# Fitting a nanobody to a Streptomyces KOW domain

The surface this nanobody covers is a patch of short strands and adjoining loops, where leucines and threonines lie among charged side chains. It belongs to a KOW domain-containing protein from Streptomyces. Every structure and binding effect described here is computed, not measured.

Target: MVGLITAGAVDAHLPLLTRTIQQRHRQVREKDAQRAMAAVPLGARVRINRTAVPQYLRGTTGTVTGFTGRKVEILLDRSHGRCGSCLVRVGPLSVDVLDPG

Starting nanobody: QVQLVESGGGLVQPRGSLRLSCAASGFIFRFIAMSWYRQAPGKEREMVSTIFIRFPGTNYSDSVKGRFTISRDNAKNTVYLHMNSLKPEDTAVYYCNAASSDENPWGQGTQVTVSS

Numbering runs sequentially along each chain, without an antibody scheme. At the start, the binder's CDR2 lies over target L42, G43, T63 and T65, while its framework meets the stretch from L75 to S79, along with C86. Each trial alters the incumbent, the best design so far, and is judged against it.

## F55V

What happens when CDR2 trades a phenylalanine for valine? The variant is expected to be a weaker binder. Binder F55 rests against target L42, G43 and T65, and with valine the complex cannot be modelled reliably. The shorter side chain probably cannot span that patch.

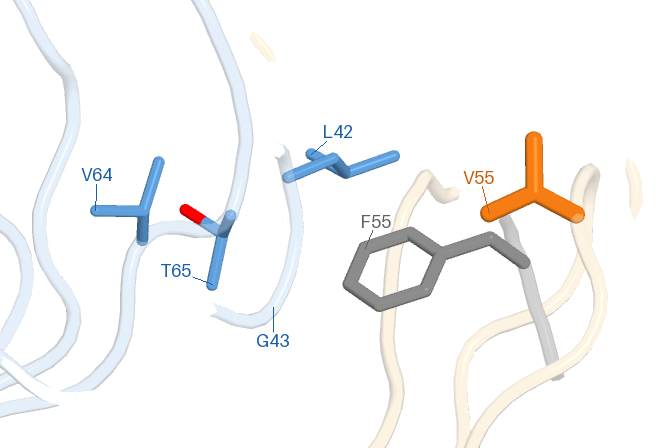
F55V beside target L42, G43, V64 and T65, with the old side chain gray, the new one orange and target residues blue. Throughout, dashed lines are the polar contacts of just the one model drawn; some don't hold up in repeat predictions, and the text doesn't count them.

## F52Y, F55K and N59Y

How do three simultaneous CDR2 swaps fare? A weaker binder is expected. Binder F52 covers target T63 and T65, F55 lies alongside, and N59 hydrogen-bonds to target T63. The variant has no dependable placement. Making both phenylalanine sites more polar may be costly, but the swaps cannot be separated here.

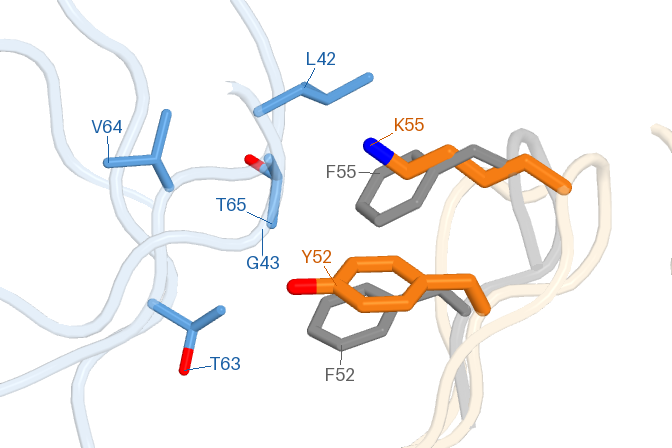
F52Y and F55K near target L42, G43, T63 and T65.

## N59Y

And the tyrosine by itself? This is expected to be a stronger binder, and it becomes the incumbent. Position 59 gives up its hydrogen bond to target T63 and instead leans on target R45 and hydrogen-bonds to it. An aromatic ring is a natural partner for arginine's flat end. Binder M47 also gains contact with target L75.

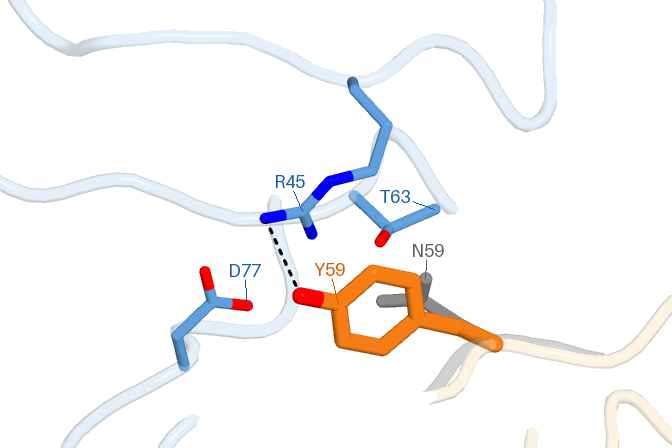
N59Y with target R45, T63 and D77.

## G57R

What does an arginine do in place of a CDR2 glycine? The result is expected to be a much weaker binder. Binder G57 has no lasting target contact, and the arginine variant cannot be placed with confidence, so contacts offer no explanation.

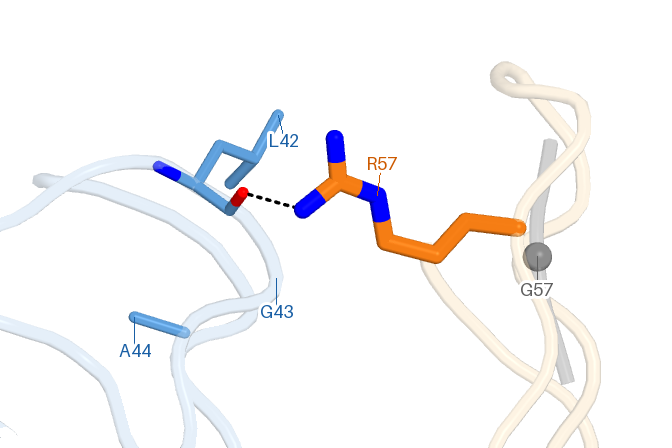
G57R near target L42, G43 and A44.

## S35G, Y59R and N104Q

What follows from one swap in each CDR? This combination is expected to be a weaker binder. Binder position 35 loses its faint touch on target L75, R59 puts positive charge beside target R45, and Q104 only grazes C83 and G84 where asparagine bonded to target S85. Framework hydrogen bonds to target L76 and S79 also vanish. Charge repulsion is plausible, though no swap is isolated.

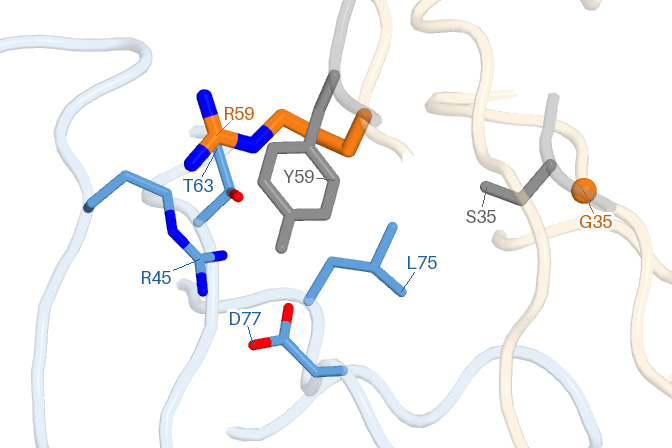
Y59R and S35G with target R45, T63, L75 and D77.

## I32R, G57R and A99I

How does G57R fare alongside swaps in CDR1 and CDR3? Together they are expected to give a stronger binder, and all three are kept. Where isoleucine simply rested on target T65, binder R32 hydrogen-bonds to that residue's backbone and forms a salt bridge with target E73. Binder R57 bonds to the backbone of target G43. Binder I99 nestles against target T65, L75 and L87, whereas alanine only brushed L75.

Charge pairing and hydrophobic filling both look useful, but the credit is shared. The effect of arginine at 57 apparently depends on the rest of the design.

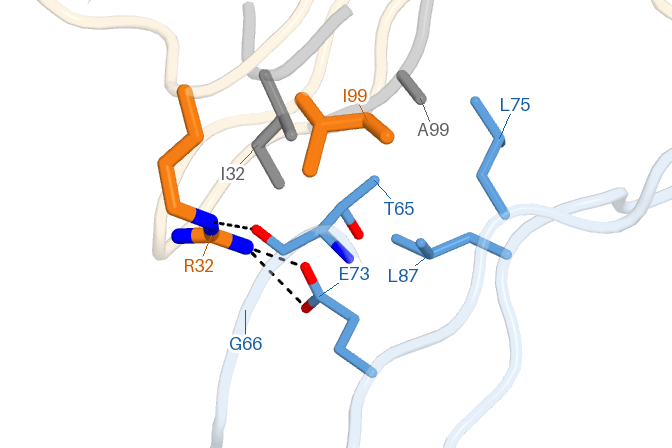
I32R and A99I with target T65, E73, L75 and L87.

## F52N

What if a small polar residue replaces the ring at 52? The variant is expected to be about as strong a binder, and F52 stays. Asparagine abandons the ring's contacts with target L42, G43, T63 and T65, and the nanobody shifts. Binder R32 leaves target E73 for L42, while binder A33 meets target G43. The new arrangement may compensate for the losses.

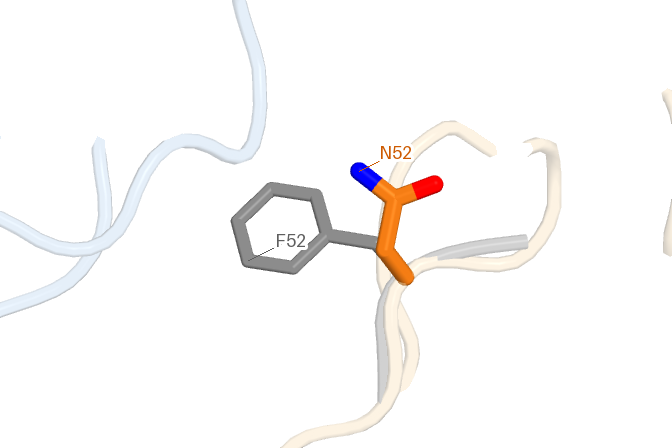
F52N, with no target residue near enough to draw.

## Y59N

What does returning to asparagine at 59 do now? Predicted binding is essentially unchanged, so tyrosine remains. Binder N59 loses the hydrogen bond to target R45 but still lies against it, and it bonds to target T63 and the G43 backbone. These contacts seem a fair exchange in this background.

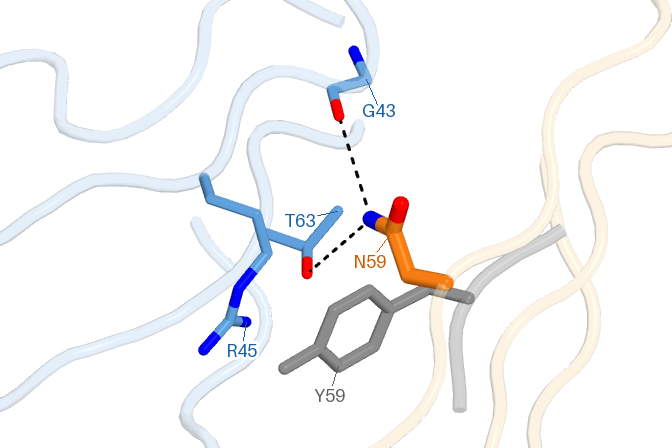
Y59N with target G43, R45 and T63.

## R32L

How does leucine compare with arginine in CDR1? A far weaker binder is expected, with no trustworthy model of the complex. Leucine's side chain can supply neither the salt bridge to target E73 nor the hydrogen bond to the T65 backbone. Earlier designs docked with isoleucine here, so the reliance on arginine may be particular to this incumbent.

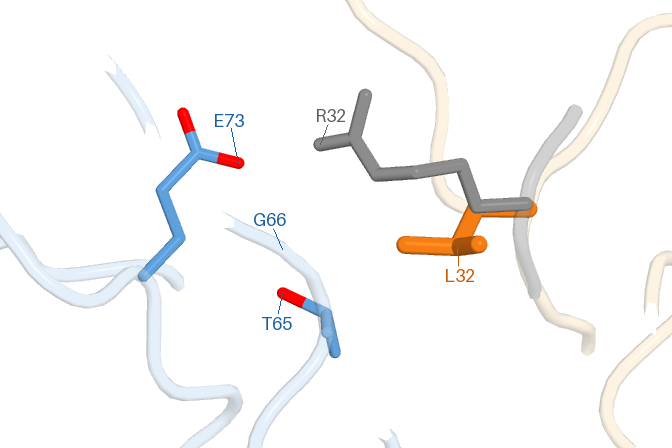
R32L beside target T65, G66 and E73.

## R57Y

What about tyrosine at 57? It is expected to make a weaker binder. Like arginine, binder Y57 hydrogen-bonds to the backbone of target G43, and it also presses against that residue. Binder N104 even regains its bond to target S85. These contacts do not account for the decline.

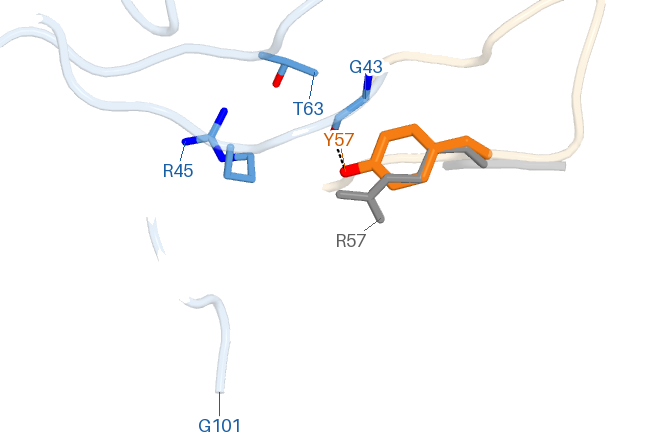
R57Y with target G43, R45, T63 and G101.

## N104T

How does CDR3 respond to threonine at 104? The variant is expected to be a much weaker binder. In the incumbent, N104 only skims target S85 and L87, yet threonine leaves the binding position uncertain. Such light contacts explain little, and an effect on the loop's shape is one possibility.

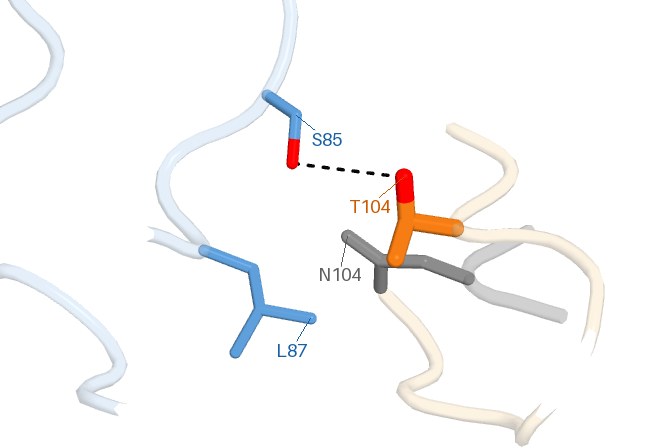
N104T near target S85 and L87.

## I99A

What happens if position 99 alone goes back to alanine? Expect a far weaker binder. Isoleucine's close fit against target T65, L75 and L87 dwindles to a graze of the leucines. Binder Y37 loses target L75, and binder R32 loses its bond to the T65 backbone. This isolates I99 as important, probably because its bulk also steadies neighbouring contacts.

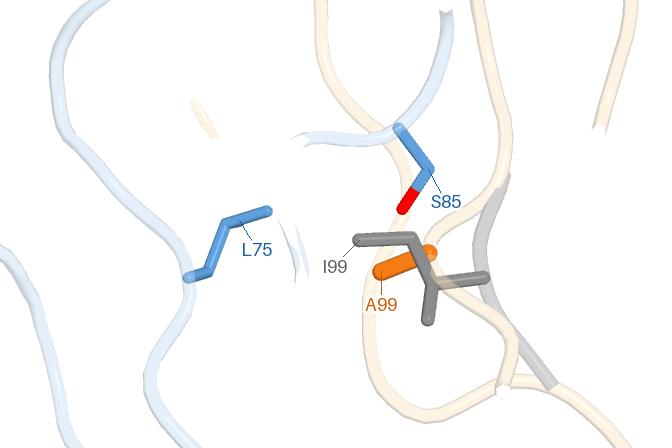
I99A with target L75 and S85.

## N104K

And lysine at 104? This too is expected to be a much weaker binder, with no reliable placement. Asparagine's slight contact with target S85 and L87 again offers little explanation. Since both a short branched residue and a long charged one do badly, asparagine may support the CDR3 conformation.

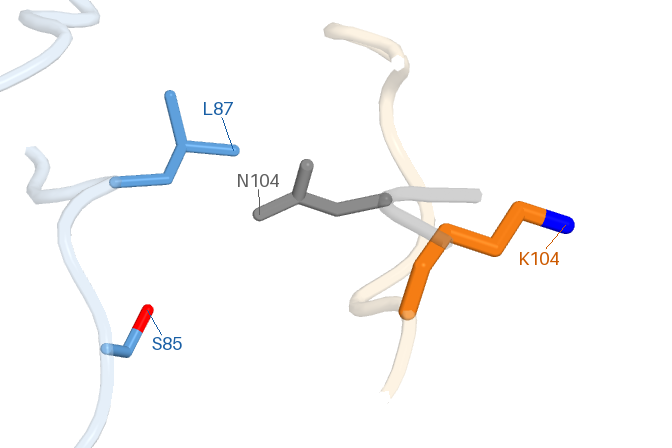
N104K near target S85 and L87.

## T50L

What does leucine do at the base of CDR2? It is expected to yield a stronger binder, which takes over as incumbent. Binder T50 only brushes target L75, whereas L50 settles against target T63, and binder M47 recovers contact with L75. The larger nonpolar side chain probably fills a loose spot.

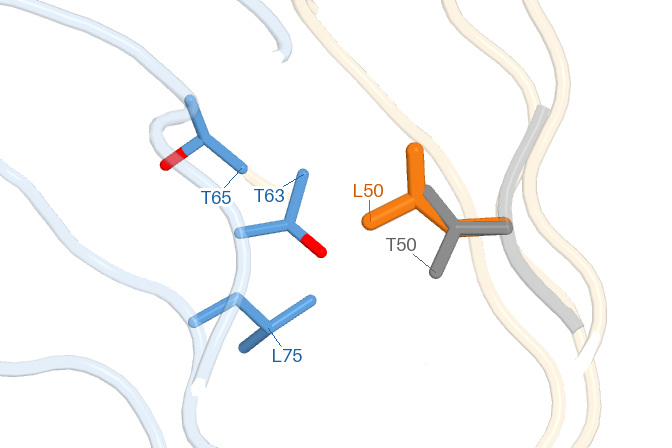
T50L with target T63, T65 and L75.

## I99Y

How does an aromatic ring compare with isoleucine at 99? The variant is expected to be a weaker binder. Binder Y99 reaches target T65 and E73, hydrogen-bonds to E73 and keeps L87, but it gives up target L75. Together with the alanine result, this suggests that a snug fit against both leucines matters more than an extra hydrogen bond.

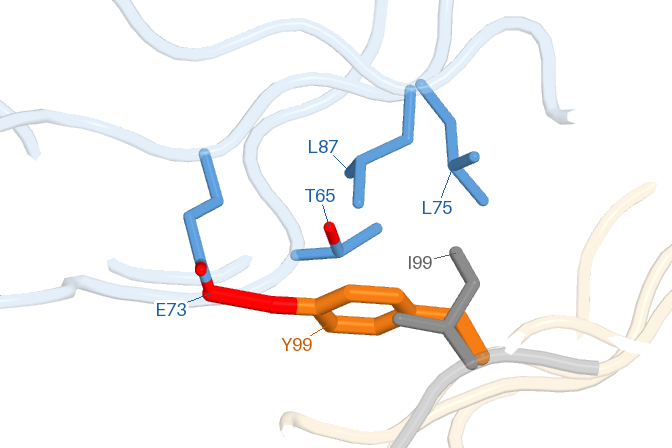
I99Y with target T65, E73, L75 and L87.

## F29S

What happens when CDR1 exchanges phenylalanine for serine? An equally strong binder is expected, more or less, and the incumbent stands. Neither residue at binder position 29 holds the target persistently, so there seems little to gain or lose.

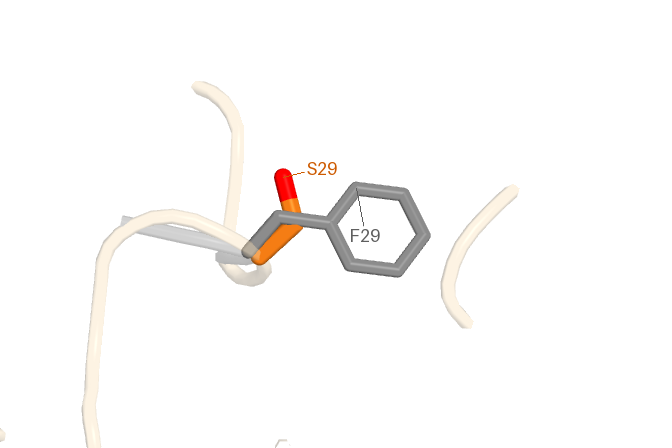
F29S, with no target residue in drawing range.

## R57F, Y59N and I99A

What comes of combining a ring at 57 with two reversions? This design is expected to be a far weaker binder. Binder F57 lies against target G43, which arginine now only grazes. Binder N59 scarcely reaches target R45, tyrosine's partner, and binder A99 retains target L87 but loses L75. New CDR3 hydrogen bonds to target L87 and R89 apparently cannot compensate. I99A is a likely contributor, given its earlier effect alone.

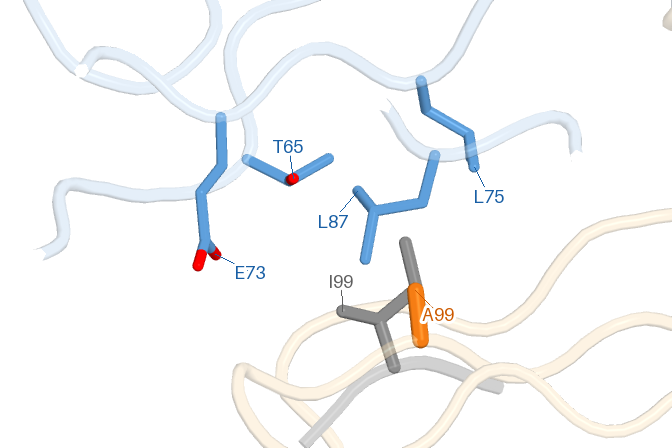
I99A with target T65, E73, L75 and L87.

## R30S

What does removing a CDR1 charge do? The variant is expected to be a comparable binder, and R30 is retained. Neither side chain at 30 keeps contact with the target. Binder R32 comes near the like-charged target R89, without evident cost.

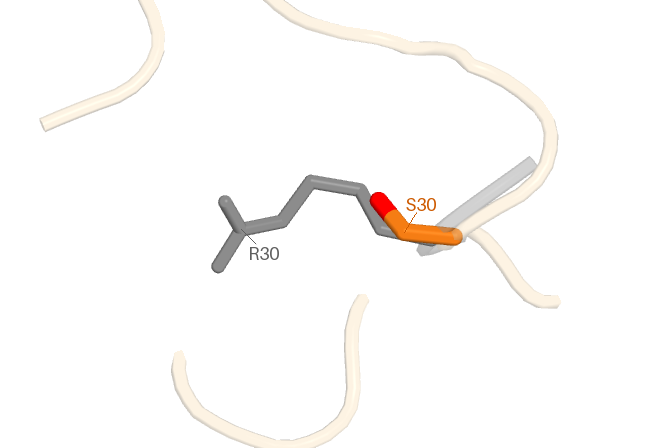
R30S, with no target residue close enough to show.

## The resulting design

The best design carries I32R, T50L, G57R, N59Y and A99I. It is expected to be a far stronger binder than the starting nanobody, and its interface is modelled with confidence.

Final nanobody: QVQLVESGGGLVQPRGSLRLSCAASGFIFRFRAMSWYRQAPGKEREMVSLIFIRFPRTYYSDSVKGRFTISRDNAKNTVYLHMNSLKPEDTAVYYCNAISSDENPWGQGTQVTVSS

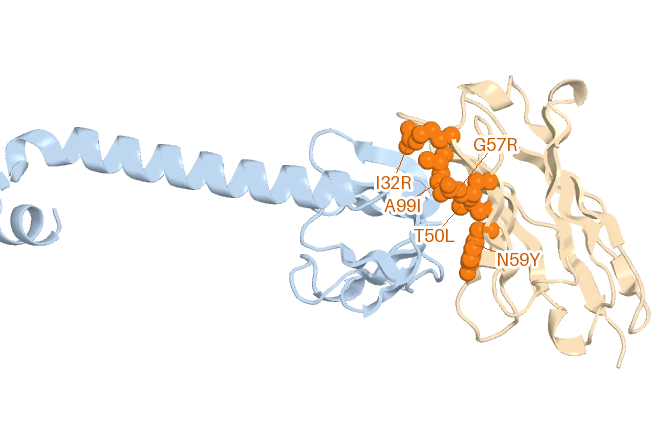
The whole complex, with the target pale blue, the binder pale orange and the changed side chains as orange spheres.

## What this target wants

The predictions favor a hydrophobic centre with well-matched polar partners around it. Target L75 and L87 suit a branched aliphatic side chain at binder 99, target T63 suits leucine at 50, and target E73 pairs with arginine at 32. Binder F55 covers target L42, and F52 spans L42, G43, T63 and T65, although asparagine at 52 is tolerated with a shifted pose. Beside target R45, tyrosine works at 59, and asparagine matches it in one later background.

The framework carries much of the remaining modelled interface. Binder Y37 and M47 meet target L75, Y37 and W106 meet C86, and E46 pairs with R78. Hydrogen bonds to the target backbone link binder Y37 to L76, M47 to D77 and binder R45 to S79.

The predictions argue against shrinking 55 or 99, putting tyrosine at 99, losing the arginine at 32 and, less certainly, placing positive charge beside target R45. They favor keeping N104 and, in the later designs, R57, for reasons the contacts leave unclear. Binder positions 29 and 30 each tolerate serine.